Designing a small helical binder for excinuclease ABC subunit C

A tyrosine on a target helix offers a binder both an aromatic ring to lean against and a hydroxyl to hydrogen-bond with. Nearby lie a short strand, glycine- and isoleucine-rich loop, and several charged side chains. The target is excinuclease ABC subunit C from the Parcubacteria group, possibly just one domain of it. Every structure here, and every gain, loss or tie, is computed rather than measured.

The target sequence: MWWGGGIIEIFTYIIQSLNNETFYTGISNSPSKRVTEHNRGKLSYTAVRRPWKLVYKKRHNSYGEVRKHEKLLKKKNKKYKKYLAEKWAASSVG

The starting binder, 63 residues long: QPEKDAIITRMMKIAAAIASKLSPREFRRTIRLIARAGRRRAGLSDKEIQDFLNFADDVLAQQ

Structure prediction before any mutation:
């Protein structure tokens, strides 16, 4: 049985509150499923700012890469995250 | 901390590989054992453990 030969998918993602400009950054194998859980109130921090929409995701193939990117995104301000969301939406239209 | 990142990636690969081979109850039990070993043997932080557990939950939900 091999343990290290497969490729995993794990994402950094950003959600934006539809009630205000608050952003939340996380890591998930399935960002869309995670957004549904946030909108159902699973985490108290995000529950009080519901509803949320997914505004950015990026695929990574290792925990090191996804965690490094998560740390970077968490240091960015709201202006950067709004820009990133706009660029992601534009590149996703197709 | 490249060593810990590699361990977590390996733990995630194991979770993905075994998800279709175990019942949900057996899978959750095995995931808890893997997480405990990661904390004890590799010193993984609460954040790292939670990231692994969340990943495993996502994998199970896709079965």
């Amino acid at each position: 049985m091999w343990w290290g030969g497969g490729i995993i998918e794990i994402f950094t993602y950003i959600i934006q509150s539809l009630n205000n400009e608050t952003f939340y950054t996380g890591i998930s194998n399935s960002p869309s499923k995670r957004v549904t859980e946030h909108n159902r109130g699973k985490l108290s921090y995000t529950a009080v700012r519901r509803p949320w929409k997914l505004v950015y995701k990026k695929r990574h193939n290792s925990y090191g890469e996804v965690r490094k990117h998560e740390k970077l995104l968490k240091k960015k301000n709201k202006k950067y995250k709004k820009y990133l969301a706009e660029k992601w939406a534009a590149s996703s239209v197709g | 901390q490249p060593e810990k990142d590699a361990i977590i990636t390996r733990m995630m690969k194991i979770a993905a590989a075994i998800a279709s081979k175990l019942s949900p109850r057996e899978f959750r039990r095995t995931i808890r054992l893997i997480a405990r070993a990661g904390r004890r043997r590799a010193g993984l932080s609460d954040k790292e453990i939670q990231d692994f557990l969340n990943f495993a939950d996502d994998v199970l939900a896709q079965q």

The binder's first and third helices meet the target on either side of that tyrosine, Tyr63. A script picks the swaps, and each step is compared with the parent, the best design so far.

What happens when binder Ile14 goes to Val? The modelled interaction is about as strong as before. Isoleucine rests against target Trp3, while the shorter valine has no lasting partner, so this contact seems to count for little. The parent stays.

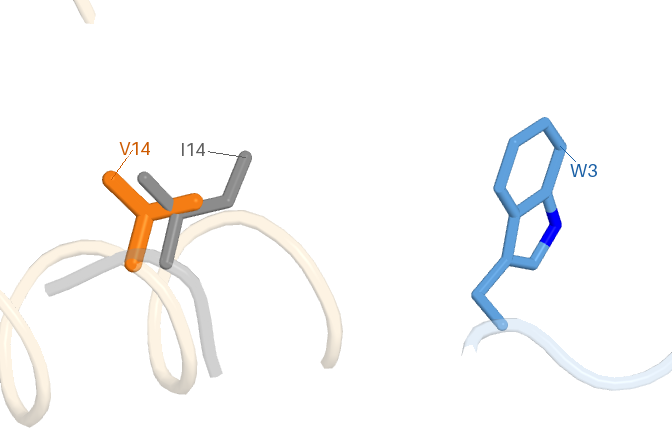
Ile14 to Val beside target Trp3, with the old side chain in gray, the new one in orange and target residues in blue. Here and below, any dashes link polar atoms that lie close in one sampled model; some don't hold up in repeat predictions, and the text doesn't count them.

How do Glu48 to Asp and Asp57 to Glu fare together? The calculation disfavors them. Binder residue 48 still lies against target Tyr63 and adds a hydrogen bond to it, while residue 57 has no regular target contact in either form. The contacts don't explain the decline.

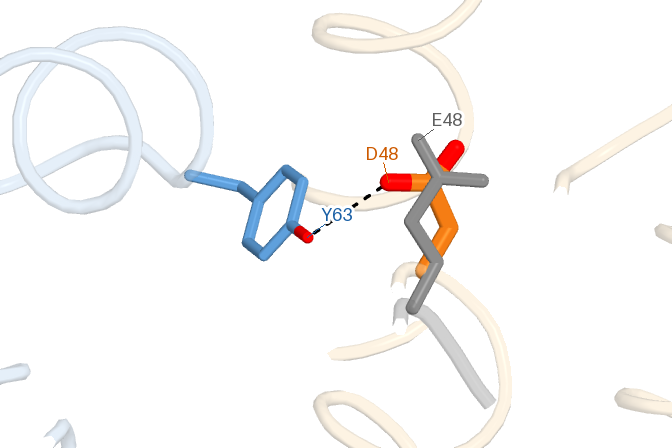
Glu48 to Asp, shown with target Tyr63.

What about Met12 to Phe with Lys13 to Thr, on the binder's first helix? The modelled interface deteriorates sharply. Phenylalanine meets the same target residues as methionine: Ile8, Ile10 and Tyr63. Lysine had run along target Gly4, Gly6 and Ile8 and hydrogen-bonded to the Gly6 backbone, whereas threonine only grazes that loop. Binder Asp58 also loses its hydrogen bond to the target's Asn29 backbone. Either swap could be responsible.

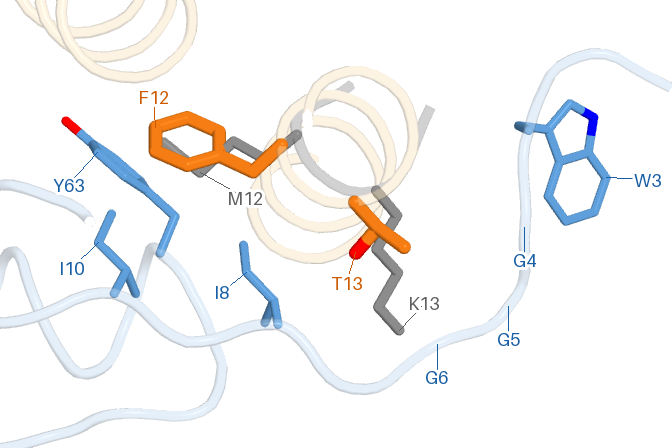
Met12 to Phe and Lys13 to Thr, with target Trp3, Gly4 to Gly6, Ile8, Ile10 and Tyr63.

What does binder Asp5 to Ile do? This design is predicted to bind much more weakly. Both side chains sit against target Gly64, but on the third helix, binder Asn54 and Asp58 lose their backbone-mediated hydrogen bonds with target Arg34 and Asn29. A branched, greasy residue here may shift how the whole binder sits.

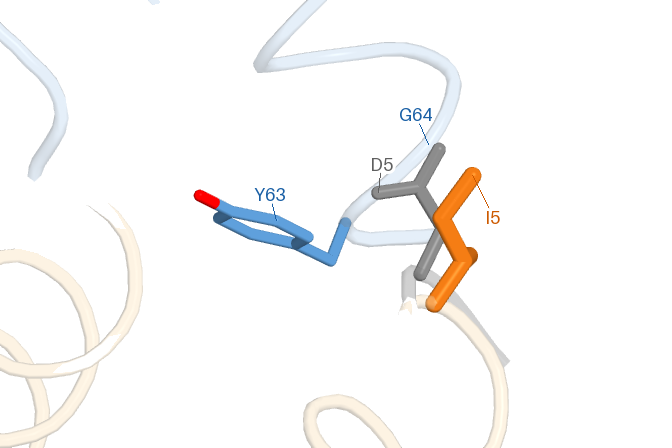
Asp5 to Ile near target Tyr63 and Gly64.

And Asp5 to Pro with Asp51 to Leu? The pair is far inferior by the score, and the binder can no longer be placed reliably. In the parent, binder Asp51 lies against target Tyr63 and hydrogen-bonds to it. Leucine cannot make that bond, and proline may disturb the first helix where it meets target Gly64.

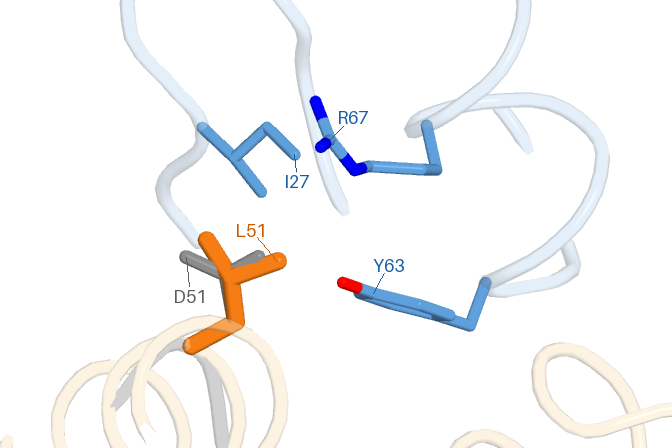
Asp51 to Leu, laid onto the parent's pose, with target Ile27, Tyr63 and Arg67.

What does Glu48 to Asp do alone? The modelled interaction gets weaker. Again the binder's aspartate touches target Tyr63 and gains a hydrogen bond to it, so this swap could account for the earlier decline without help from position 57. Perhaps the longer glutamate fits the ring better or suits the helix more. An extra hydrogen bond does not guarantee a gain.

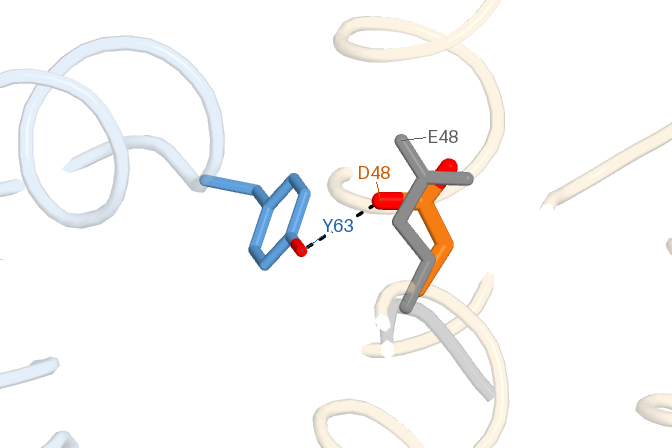
Glu48 to Asp as a single swap, beside target Tyr63.

How does the binder respond to Asp51 to Glu with Asp58 to Glu? The calculation strongly disfavors the pair. Glu51 keeps the contacts with target Tyr63. Glu58 still hydrogen-bonds to target Ser28 and the Asn29 backbone, but gives up the salt bridge to Arg34. Binder Lys47 also loses its contact with target Arg67 and its salt bridge to Glu70. The charges are unchanged, so added length may be pushing the third helix out of position.

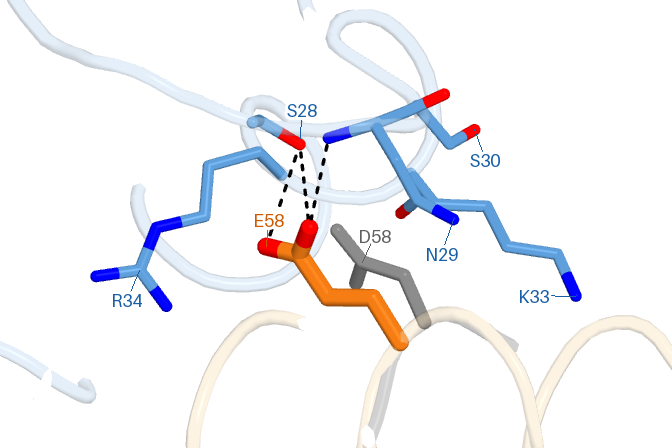
Asp58 to Glu among target Ser28, Asn29, Ser30, Lys33 and Arg34.

What comes of binder Ile8 to Val? The modelled interface improves. Valine nestles against target Tyr63 just as isoleucine did, with one carbon fewer. No new partner appears, so a plausible reading is that space is tight and the smaller side chain fits more comfortably. This design becomes the parent.

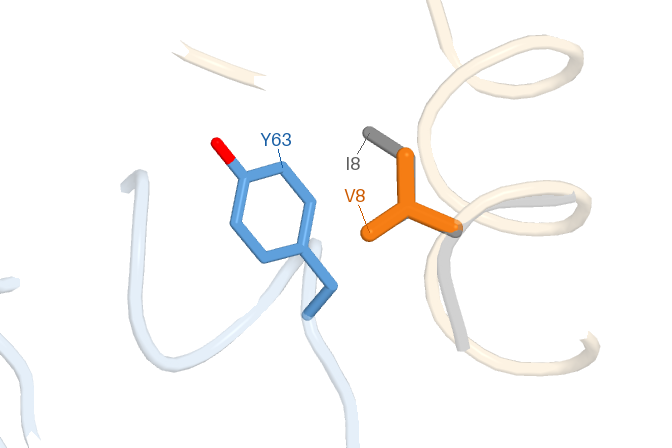
Binder Ile8 to Val against target Tyr63.

Where do Asp5 to Glu and Arg10 to Phe lead? The score is essentially unchanged. Binder Glu5 reaches target Tyr63 as well as Gly64, and binder position 10 stays clear of the target either way. The hydrogen bond from binder Asp58 to the target's Asn29 backbone disappears. Position 5 seems to accept a longer acid, though neither swap is kept.

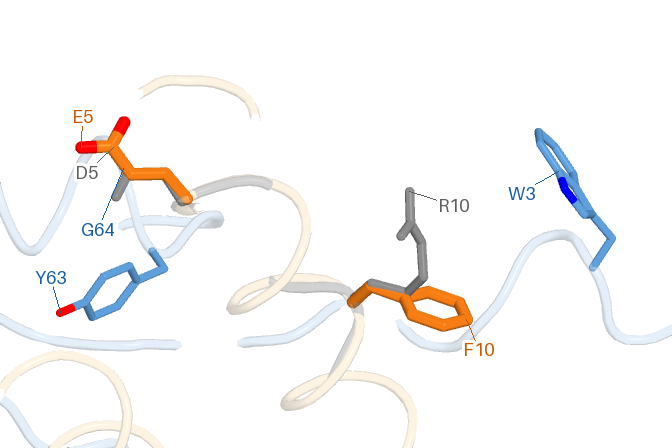
Asp5 to Glu and Arg10 to Phe, with target Trp3, Tyr63 and Gly64.

What about Ala16 to Lys with Phe55 to Tyr? The binder is predicted to bind more tightly. Alanine made no regular contact, but the long lysine reaches the backbone of target Ile7 and hydrogen-bonds to it. Tyr55 keeps phenylalanine's contacts with target Ile8 and Asn29 while losing Ile10, and binder Asp58 lets go of the Asn29 backbone. The lysine's bond is an appealing explanation, but the swaps arrive together and neither can claim the credit. Both join the parent.

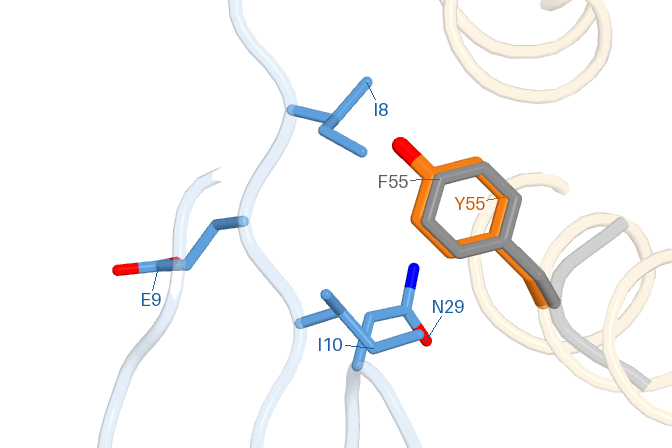
Phe55 to Tyr, with target Ile8, Glu9, Ile10 and Asn29.

How do Lys13 to His and Ala61 to Val compare with this parent? They are inferior by the score. Binder Lys13 lies along target Gly6 and Ile8; histidine hydrogen-bonds to the Gly6 backbone and touches Ile7 and Ile8. Binder residue 61 only brushes target Lys33 in either form. These contacts offer no clear cause.

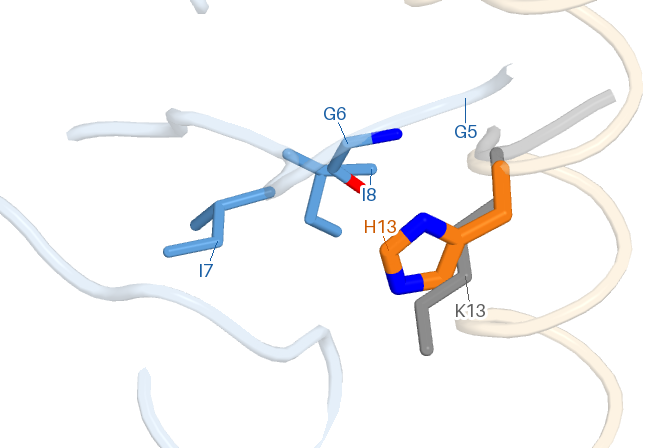
Lys13 to His beside target Gly5, Gly6, Ile7 and Ile8.

What follows from Met12 to Phe with Tyr55 to Phe? The modelled interaction weakens. Both binder positions keep their target neighbours: Ile8, Ile10 and Tyr63 for residue 12, and Ile8 and Asn29 for residue 55. However, binder Lys16 loses its bond to the target's Ile7 backbone. A rigid ring at 12 may fit less well than flexible methionine, or the missing hydroxyl at 55 may matter.

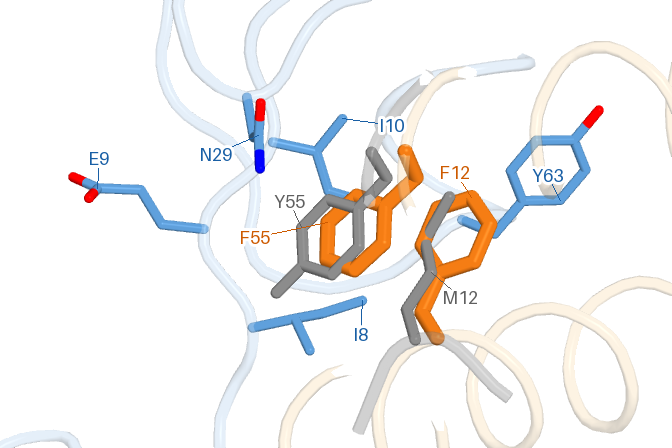
Met12 to Phe and Tyr55 to Phe, with target Ile8, Glu9, Ile10, Asn29 and Tyr63.

What is the effect of binder Asp5 to Asn? The calculation has no real preference. In the current parent, aspartate touches target Tyr63 and Gly64, while asparagine touches only Gly64. Taken with the glutamate and isoleucine results, this suggests that polarity matters here more than charge. Asp5 stays.

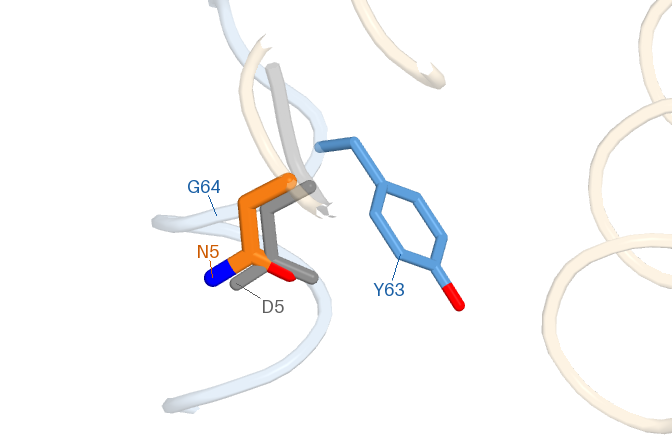
Asp5 to Asn near target Tyr63 and Gly64.

How about Asp51 to Ala with Asn54 to Thr? The modelled interface deteriorates badly, leaving no trustworthy placement. Alanine cannot supply the binder's hydrogen bond from position 51 to target Tyr63, and threonine replaces an asparagine that rested against target Arg34. Both changes could loosen the third helix's hold.

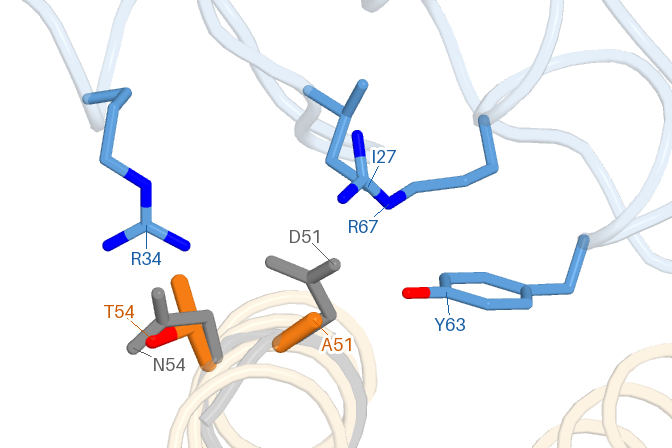
Asp51 to Ala and Asn54 to Thr, laid onto the parent's pose, with target Ile27, Arg34, Tyr63 and Arg67.

What does binder Val8 to Phe bring? Predicted binding is far weaker, and the complex's arrangement becomes uncertain. Valine sat against target Tyr63, and a phenyl ring probably has no room there. That fits the earlier preference for valine over isoleucine.

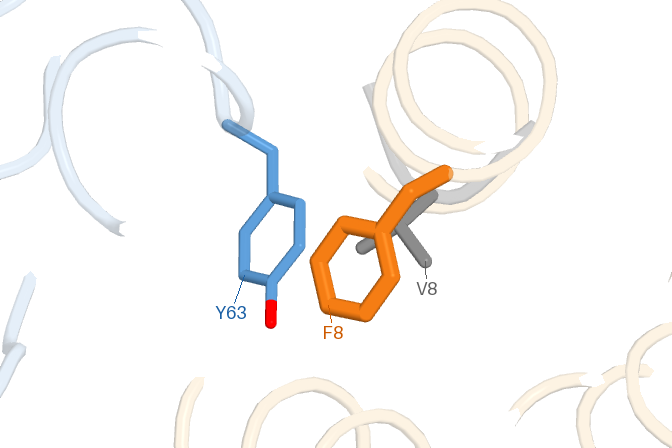
Val8 to Phe next to target Tyr63.

How do Lys13 to Leu and Asp51 to Arg fare? The calculation disfavors them heavily and finds no dependable binding position. Leucine replaces the binder's lysine along target Gly6 and Ile8. Arginine replaces the short acid bonded to target Tyr63, and its bulk and positive charge may sit poorly near target Arg67.

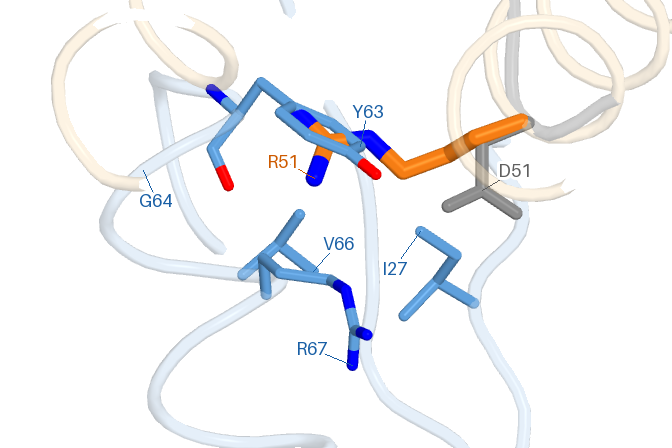
Asp51 to Arg, laid onto the parent's pose, with target Ile27, Tyr63, Gly64, Val66 and Arg67.

And Val8 to Arg with Lys13 to Asn? The modelled interaction gets much weaker, with no settled docking to inspect. Arginine puts a long, charged side chain into the apparently tight space by target Tyr63, while asparagine has less reach than lysine toward target Gly6 and Ile8. Either could contribute.

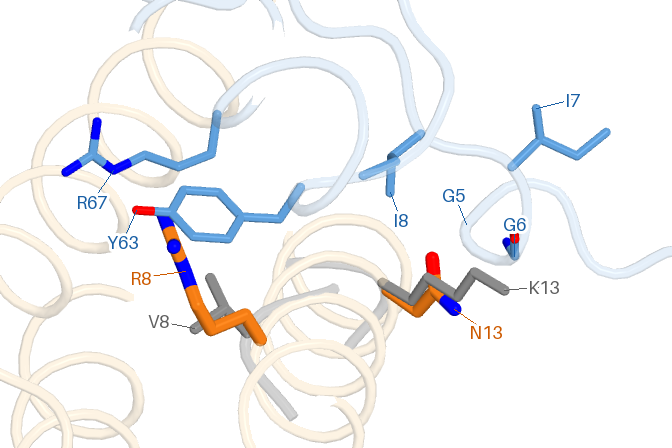
Val8 to Arg and Lys13 to Asn, laid onto the parent's pose, with target Gly5 to Ile8, Tyr63 and Arg67.

What happens with Met12 to Phe and Asp51 to Ala? The design is far inferior by the score, and its placement is unreliable. Both of the binder's original side chains touch target Tyr63, so the pair may disturb the hydrophobic fit and the hydrogen bond there at once.

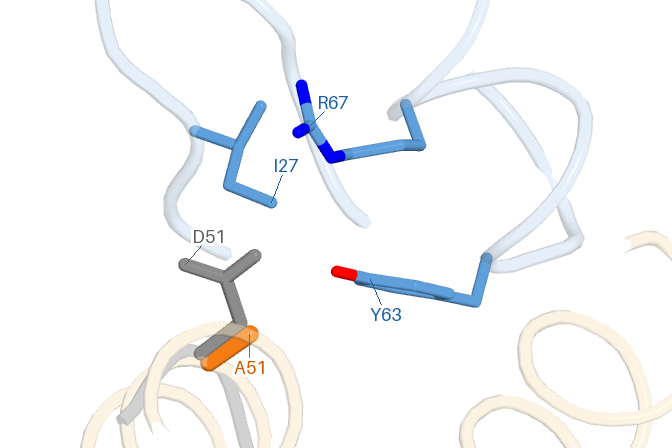
Asp51 to Ala, laid onto the parent's pose, with target Ile27, Tyr63 and Arg67.

The best design overall carries Ile8 to Val, Ala16 to Lys and Phe55 to Tyr. It is superior to the start by the score, and its interface is predicted with confidence.

The final sequence: QPEKDAIVTRMMKIAKAIASKLSPREFRRTIRLIARAGRRRAGLSDKEIQDFLNYADDVLAQQ

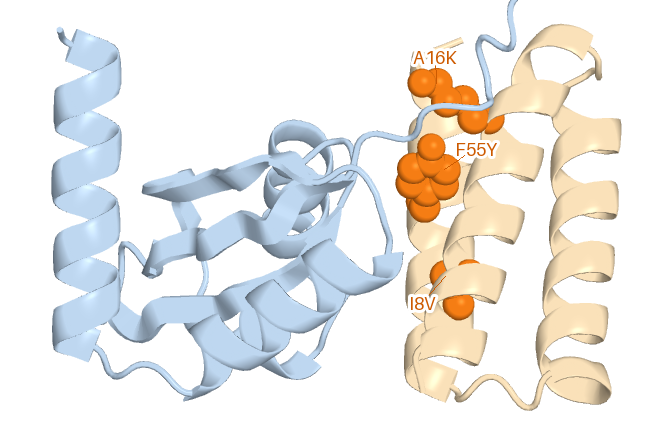
The final complex, with the target pale blue, the binder pale orange and the side chains that differ from the start as orange spheres.

The predictions favor a binder that fits closely around target Tyr63. That means small, hydrophobic Val at binder position 8, Glu rather than Asp at 48, and a polar residue such as Asp, Asn or Glu at 5. Binder Thr9 hydrogen-bonds to the tyrosine's backbone. Flexible Met12 and short, hydrogen-bonding Asp51 also look worth keeping: every design replacing either loses ground, although always with a second swap present.

Along the target's Gly6 to Ile8 loop, the predictions favor long Lys13, again on evidence from paired swaps, and Lys16 together with Tyr55. On the third helix, binder Lys47 pairs with target Glu70, while Asp58 hydrogen-bonds to Ser28 and pairs with Lys33 and Arg34. The changes to avoid, by these calculations, are bulk at binder position 8, isoleucine at 5, removing the acid at 51, and lengthening the acids at 51 and 58 together.